The binder covered a face of N-acetylglucosamine-binding protein A from Yersinia built from β-strands and their connecting loops. Leucines, isoleucines and aromatic rings offered nonpolar patches there, among many lysines and arginines and a few glutamates. A 67-residue minibinder met this surface with an extended N-terminal segment and three helices.

Target sequence: MKISLITFTHAMLFCLSAVTQPLIASELWIKQISLTSSLVVSNDFSVHGIQSNYWLNDGQGQIEMTITAHEHLLITSYLYDLNGNEKTRAEILINNRTKDLSLPLENLVAGNYKLVIKALNTDNQSAIKKFNIALTHFSEN

Starting binder: NEVAEEYEESDDAVDRLLDAELTEEDQPLAKQLLKFFKKVGDDDSPEVVELFDAFLAYRKRRRRRRQ

Structure prediction before any mutation:
């Protein structure tokens, strides 16, 4: 049986309209699942092409990477400053292929950052890869 | 070009906070998306692409409401 786009869209719209409900129990349940899903998942994905340094031109740039996956995954790439503030993110869906992910850099200052790549599978299991990177202003001075 | 090397968990307090903060608030919704994606099989299927775009738009709007 195929799930139609209309049926799935109505399910997602229903979830959106429930935002006004107090969700304290739901938030605790999500937290418990996230803690459980922090148990080790074998790395079913690999990341390539991440450099130790990227140039910024007027605070603009991008981090390009290539993801290879062997199962259905939601991949989220995050950039954090050293204080733990999320500066940008990008997401892709991938299954059993190699796919590019481009993380946009906008209005960022030069410095050291943490690049974090999270993979979430259909069994609510996740894996994380972390990189230390530097952003450098393209110097015309 | 120097390739960045992946590092493992550290005792750095910031890394521990980052690990805790990577808990997705929309994880039940992402799970539903992944189930649909798995049923269809292809990440470039028009149905999957359209639904993923809607999912990302919803998450972006929800993050703005919390600010």
């Amino acid at each position: 049986m195929k799930i139609s786009l209309i049926t799935f869209t109505h399910a997602m719209l229903f979830c959106l309209s429930a935002v006004t409900q107090p969700l304290i129990a739901s938030e605790l349940w999500i937290k418990q699942i996230s803690l459980t899903s922090s148990l080790v998942v074998s790395n079913d994905f690999s990341v390539h092409g991440i450099q130790s340094n990227y140039w910024l031109n007027d605070g603009q740039g991008q981090i390009e990477m290539t993801i290879t996956a062997h199962e259905h995954l939601l991949i989220t790439s995050y950039l954090y400053d050293l204080n733990g503030n999320e500066k940008t993110r990008a997401e892709i869906l991938i299954n059993n292929r190699t796919k590019d992910l481009s993380l946009p850099l906008e209005n960022l200052v030069a410095g050291n950052y943490k690049l974090v790549i999270k993979a979430l599978n259909t069994d609510n299991q996740s894996a994380i890869k972390k990189f230390n990177i530097a952003l450098t202003h393209f110097s015309e001075n | 070009n120097e390739v960045a090397e992946e590092y493992e968990e550290s005792d750095d307090a910031v890394d521990r906070l980052l690990d805790a903060e990577l808990t997705e608030e929309d994880q039940p919704l992402a799970k539903q998306l992944l189930k649909f994606f798995k049923k269809v099989g292809d990440d470039d299927s028009p149905e999957v692409v359209e639904l993923f775009d809607a999912f990302l738009a919803y998450r972006k709007r929800r993050r703005r409401r919390r600010q």

All structures and binding outcomes here were predicted by computation, with no affinity measurements behind them. Each variant was made from, and compared with, the best design so far, called the reference.

## Variant 1: Arg66Ala

Arg66, near the binder's C-terminus in helix 3, had no steady contact with the target. Trimming it to alanine left predicted binding about the same. Ala66 was equally uninvolved, suggesting that this position contributed little, and the starting design remained the reference.

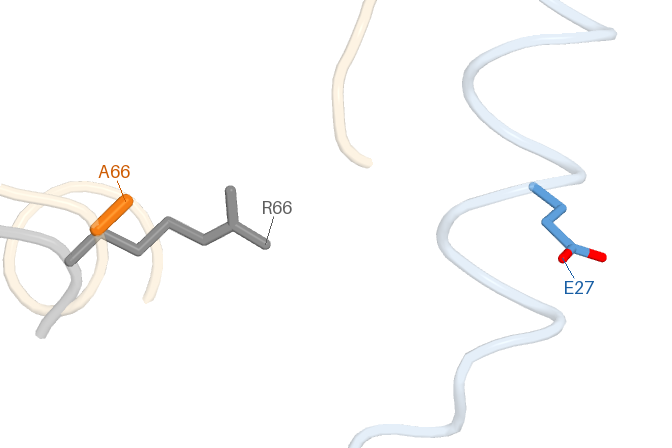
Arg66Ala near the target's Glu27, with the old side chain in gray, the new one in orange and target residues in blue. In every panel, a dashed line is a polar contact in that particular model; some don't hold up in repeat predictions, and the text doesn't count them.

## Variant 2: Glu6Arg

In the binder's N-terminal segment, Glu6 lay against the target's Lys129 and Phe131 and formed a salt bridge with that lysine. The arginine variant was predicted to bind more weakly and was dropped. Arg6 found no steady partner, and the pose shifted: binder Asp44 lost its salt bridge to target Arg97, while binder Arg63 gained one to Glu86. Reversing the charge beside a lysine probably turned attraction into repulsion.

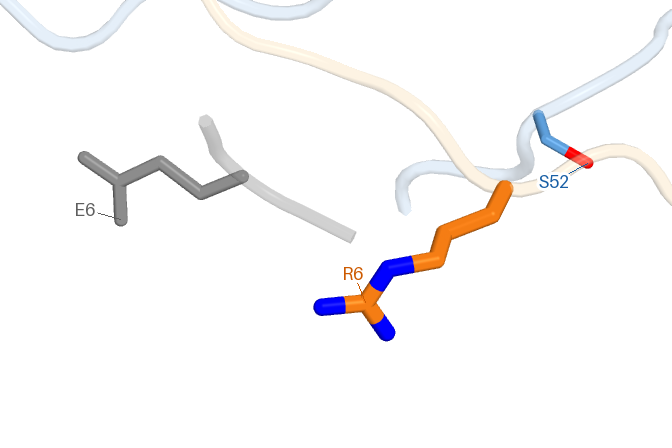
Glu6Arg with the target's Ser52, the old binder laid onto the new pose.

## Variant 3: Val14Leu

Val14 of binder helix 1 rested on the target's Leu82. Leucine was expected neither to help nor to hurt, so it was not kept. The longer side chain still met Leu82 and also reached Lys114. The site apparently had room for another carbon without rewarding it.

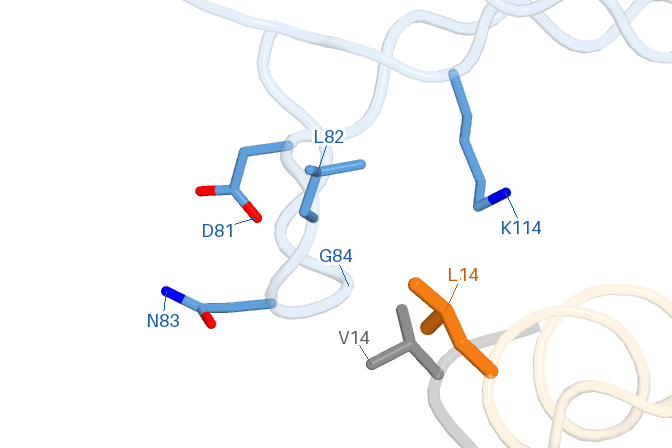
Val14Leu with the target's Asp81, Leu82, Asn83, Gly84 and Lys114.

## Variant 4: Gly41Arg

Gly41, in the loop after binder helix 2, hydrogen-bonded through its backbone to the target's Asn95. Arginine here was expected to hurt badly and was discarded. The variant could not be placed reliably on the target. Glycine permits backbone angles that other residues resist, which this loop may have needed; a positive charge near the target's Arg97 and Lys99 could also have been unfavorable.

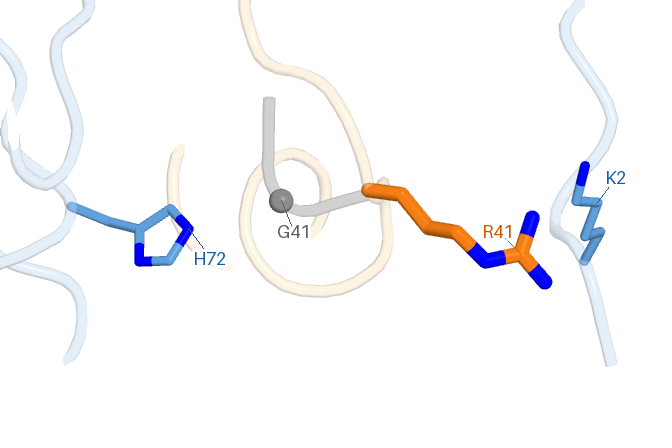
Gly41Arg with the target's Lys2 and His72, the variant laid onto the earlier design's pose.

## Variant 5: Phe52Tyr

From binder helix 3, Phe52 pressed against the target's Leu74, Glu91, Ile92 and Leu93. With tyrosine, predicted binding was far weaker, and phenylalanine stayed. The model gave no trustworthy arrangement of the complex. Tyrosine adds only a hydroxyl, but in a snug, largely nonpolar site that group may have clashed or been buried without a hydrogen-bond partner.

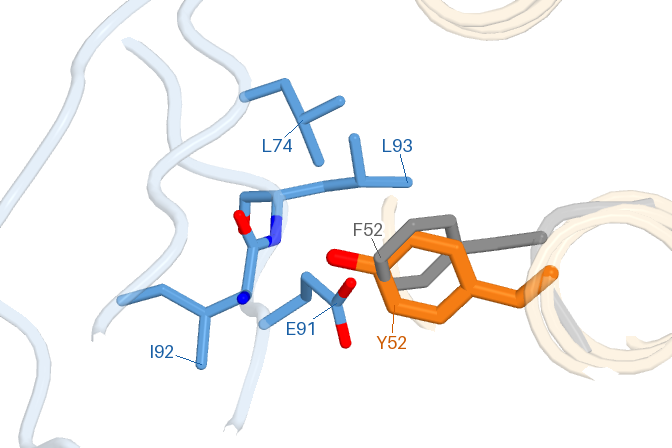
Phe52Tyr with the target's Leu74, Glu91, Ile92 and Leu93.

## Variant 6: Glu2Leu

The binder's Glu2 was joined to the target's Ser52 by a hydrogen bond between their backbones. Swapping it for leucine made no real difference to predicted binding, and the reference stood. Leu2 made the same bond, as suited a contact that did not use the side chain.

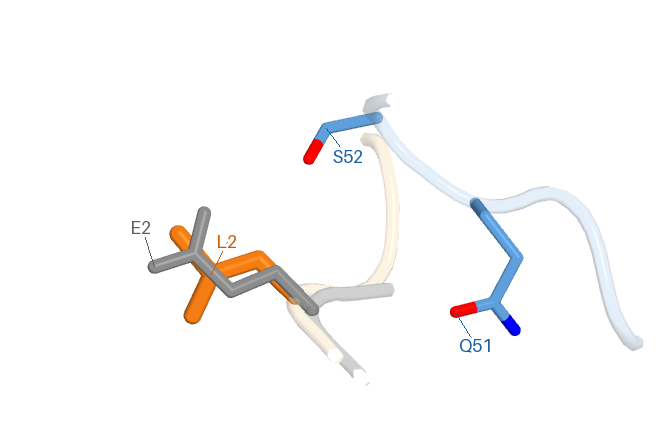
Glu2Leu with the target's Gln51 and Ser52.

## Variant 7: Tyr7Glu

Binder Tyr7 shared a backbone hydrogen bond with the target's Lys130 and lay across Lys130, Phe131 and Asn132. The glutamate variant was predicted to bind about as tightly as the reference and was not adopted. Glu7 kept both contacts with Lys130, gave up the other two residues and formed a salt bridge to target Lys114, which binder Asp12 then lost. Gains and losses seemed to cancel, with the backbone anchor intact.

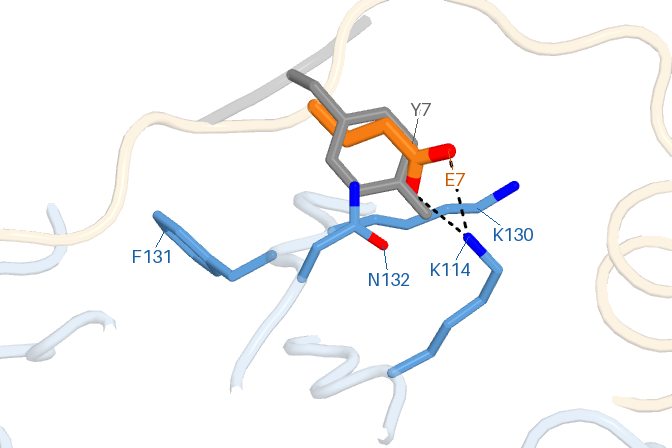
Tyr7Glu with the target's Lys114, Lys130, Phe131 and Asn132.

## Variant 8: Glu9Pro/Asp15Glu/Leu56Val

In the reference, Glu9 only grazed the target's Lys130, Asp15 of helix 1 paired with Lys114, and Leu56 of helix 3 leaned on Glu91. Together the swaps left expected binding essentially unchanged, and none was retained.

Pro9 had no lasting contact, Glu15 bridged both lysines, and Val56 still touched Glu91. Binder Arg63 gained a salt bridge to target Glu86, but binder Asp12 lost Lys114 and Phe52 lost Leu74. Opposing effects may have been hidden in the combination.

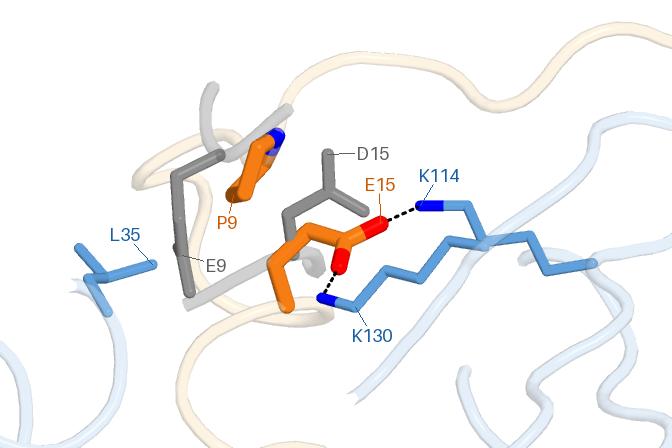
Asp15Glu and Glu9Pro with the target's Leu35, Lys114 and Lys130, the old binder laid onto the new pose.

## Variant 9: Phe37Trp

Phe37 of binder helix 2 nestled among the target's His72, Leu93, Ile94 and Asn95. Tryptophan was expected to hurt binding and was set aside. It reached the same residues, but the pose moved: binder Leu33 and Asp43 came away from Leu93, and Gly41 lost its bond to Asn95. The larger ring probably fitted only by pushing its neighbors off the surface.

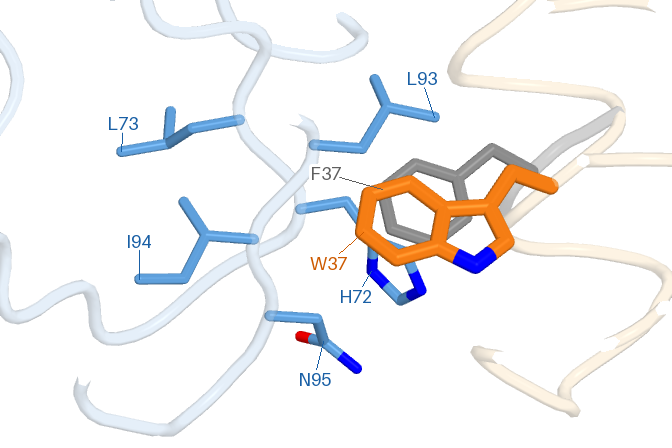
Phe37Trp with the target's His72, Leu73, Leu93, Ile94 and Asn95, the old binder laid onto the new pose.

## Variant 10: Glu24Pro

Glu24, in binder helix 1, made only a glancing contact with the target's Ile30. The proline variant was predicted to bind more weakly, so glutamate remained. Pro24 held no steady contact, but so small a loss hardly explained the result. Proline may have strained the local backbone, or the negative charge may have mattered near a basic surface.

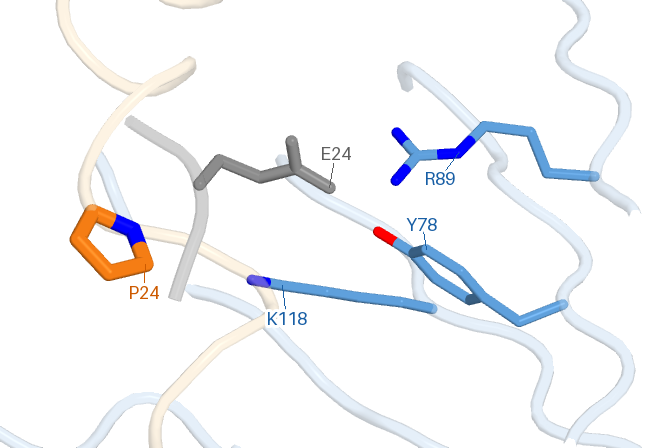
Glu24Pro with the target's Tyr78, Arg89 and Lys118.

## Variant 11: Leu33Trp

Leu33 of binder helix 2 sat against the target's Leu93. Replacing it with tryptophan brought a large fall in predicted binding, and the swap was rejected. No dependable binding mode emerged. Binder Phe37 and Phe52 also met Leu93, so a bulky indole plausibly overcrowded the cluster.

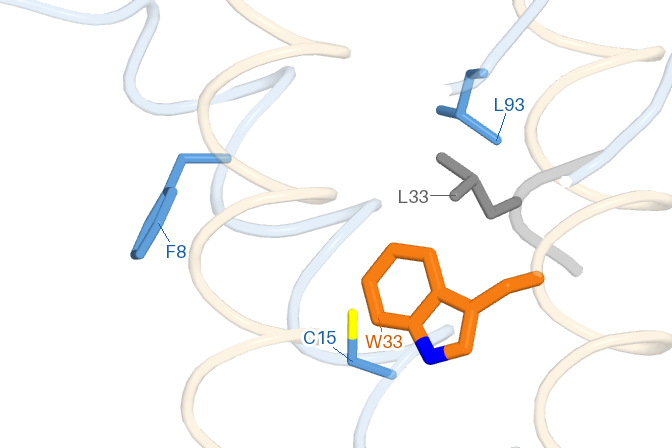
Leu33Trp with the target's Phe8, Cys15 and Leu93.

## Variant 12: Leu56Arg

Leu56 of binder helix 3 lay against the target's Glu91. The arginine variant was predicted to bind more tightly and became the reference.

Arg56 still leaned on Glu91, without a steady salt bridge. Further along the helix, binder Arg59 gained a hydrogen bond to target Thr76, and Arg63 a salt bridge to Glu86. A positive side chain probably suited the acidic neighbor better than leucine or the valine of variant 8. The Arg63 bridge was an insufficient explanation, having also appeared in variants 2 and 8.

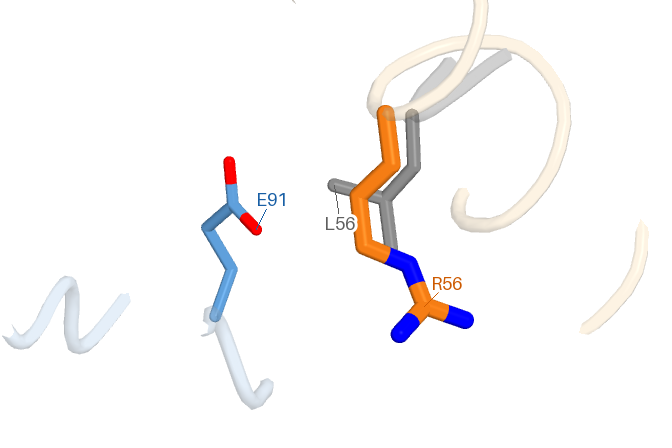
Leu56Arg with the target's Glu91.

## Variant 13: Glu25Asp/Leu34Asn/Phe37Leu

Binder Glu25 hydrogen-bonded to the target's Tyr78 and formed a salt bridge with Arg89. In helix 2, Leu34 fitted among the target's Leu73, Leu74, Leu120, Asn121 and Thr122, while Phe37 met His72 and Leu93 through Asn95. The three swaps together were expected to hurt severely, and all were abandoned.

The variant's position on the target was left uncertain. A shorter acid, a polar amide in a nonpolar patch and a missing aromatic ring could each have contributed, but their shares could not be separated.

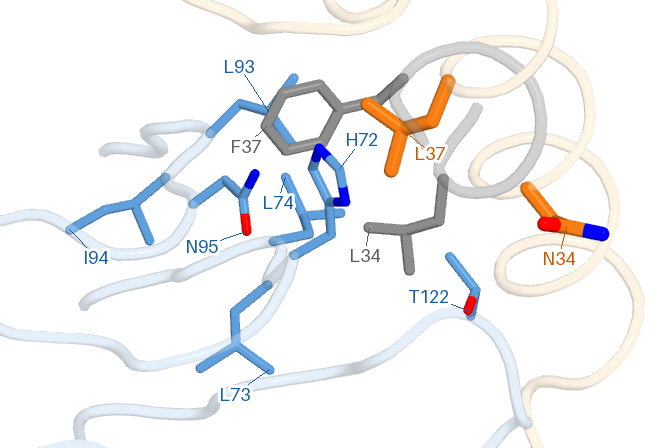
Leu34Asn and Phe37Leu with the target's His72, Leu73, Leu74, Leu93, Ile94, Asn95 and Thr122.

## Variant 14: Glu6Arg/Leu18Met/Asp43Asn

Binder Glu6 paired with the target's Lys129 and touched Phe131, and Leu18 of helix 1 rested on Tyr80. Asp43, in the loop after helix 2, touched Leu93 and bridged Arg97 and Lys99. This combination was predicted to bind much more weakly and went no further.

Arg6 again lacked a steady partner, and Asn43 merely brushed the target. Binder Glu2 and Ala4 lost contacts with target Ser52 and Gln51, respectively. Met18 kept Tyr80 and added Lys114, and binder Val14 regained contact with Leu82. Removing two acids that faced basic residues was the likely cause, although only Glu6Arg had been tried alone.

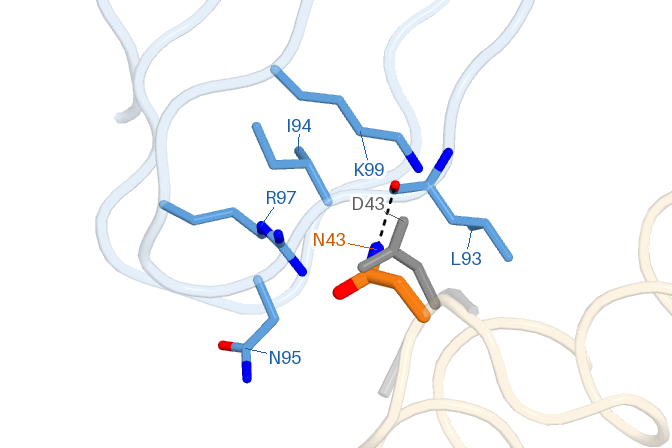
Asp43Asn with the target's Leu93, Ile94, Asn95, Arg97 and Lys99, the old binder laid onto the new pose.

## Variant 15: Ala13Pro

Ala13 stood at the start of binder helix 1, with no steady hold on the target. Proline was expected to help, and this variant, still carrying Arg56, became the reference. Pro13 had no steady contact either, so the contacts offered no explanation. Proline often suits the first turn of a helix and may have stabilized the binder's shape.

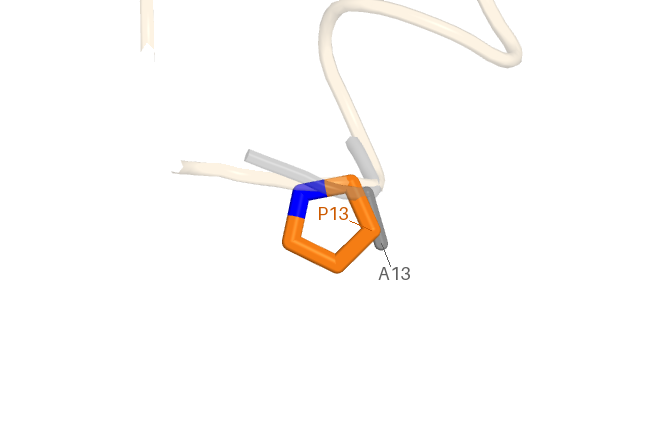
Ala13Pro, with the old binder laid onto the new pose and no target residue close enough to be drawn.

## Variant 16: Glu2Gln/Glu8His/Leu18Ile

Binder Glu2 was hydrogen-bonded through its backbone to the target's Ser52, Glu8 skimmed Lys130, and Leu18 lay on Tyr80. Tighter binding was predicted for the triple variant, and all three swaps entered the reference.

Gln2 preserved the bonds to Ser52, His8 had no steady contact, and Ile18 stayed on Tyr80. Binder Val14 again met target Leu82, and binder Arg59 was no longer close to the like-charged Lys118. A subtle reseating of the helices may have helped, but no single swap could be credited.

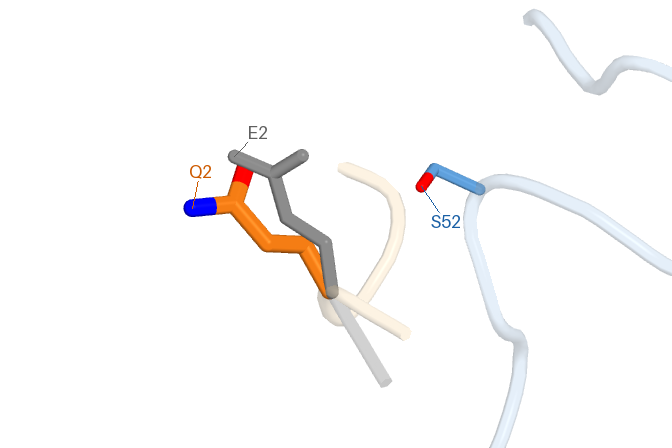
Glu2Gln with the target's Ser52.

## Variant 17: Leu22Arg

Leu22 of binder helix 1 nestled against the target's Tyr78 and Ile128, and its backbone hydrogen-bonded to Lys118. Arginine weakened predicted binding and was not kept. The backbone bond survived, but Arg22 left the nonpolar partners and lay against Lys118, bringing two positive charges together. Binder Glu25 lost its hydrogen bond to Tyr78, while Gln27 gained one to target Asn124. Lost packing and repulsion probably outweighed that addition.

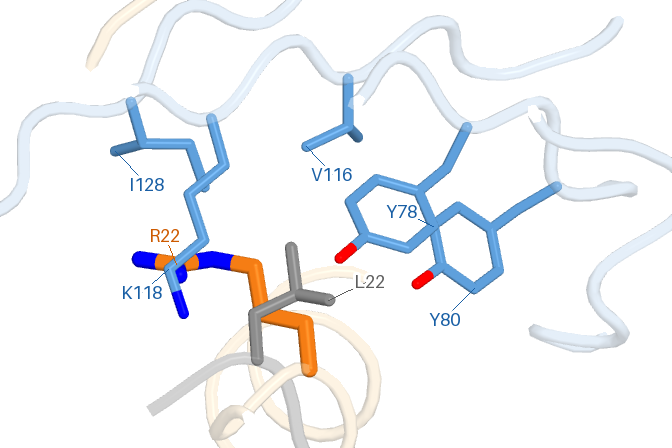
Leu22Arg with the target's Tyr78, Tyr80, Val116, Lys118 and Ile128.

## What the target favored

The best design was variant 16, carrying Glu2Gln/Glu8His/Ala13Pro/Leu18Ile/Leu56Arg. It had a confidently modelled interface and was predicted to bind far more tightly than the starting design.

Final binder: NQVAEEYHESDDPVDRLIDAELTEEDQPLAKQLLKFFKKVGDDDSPEVVELFDAFRAYRKRRRRRRQ

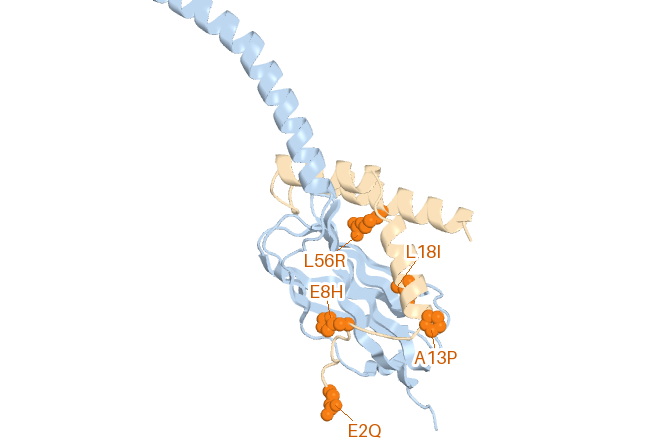
The final complex, with the target in pale blue, the binder in pale orange and side chains that differ from the start as orange spheres.

The predictions favored a closely fitted nonpolar core: binder Leu33, Phe37 and Phe52 around the target's Leu93, with Leu34 and Phe55 on its Leu74. On helix 1, they favored leucine at 22 against target Tyr78 and Ile128, while the aliphatic residues at 14 and 18 allowed some variation.

Around this core, the favored design set binder acids against target bases: Glu6 with Lys129, Asp12, Asp15 and Asp19 with Lys114 or Lys130, Glu25 with Arg89, and Asp43 and Asp44 with Arg97 or Lys99. Its arginines at 56, 59 and 63 faced the target's Glu91 and Glu86. Backbone hydrogen bonds at binder positions 2, 4 and 7 held the N-terminal segment, and the side chains at 2 and 7 tolerated change.

For the binder's backbone, the predictions favored glycine at 41 and proline at 13. They argued against proline at 24, tryptophan at 33 or 37, a hydroxyl on the ring at 52, and positive charge at 6 or 22, where the target already presented a lysine.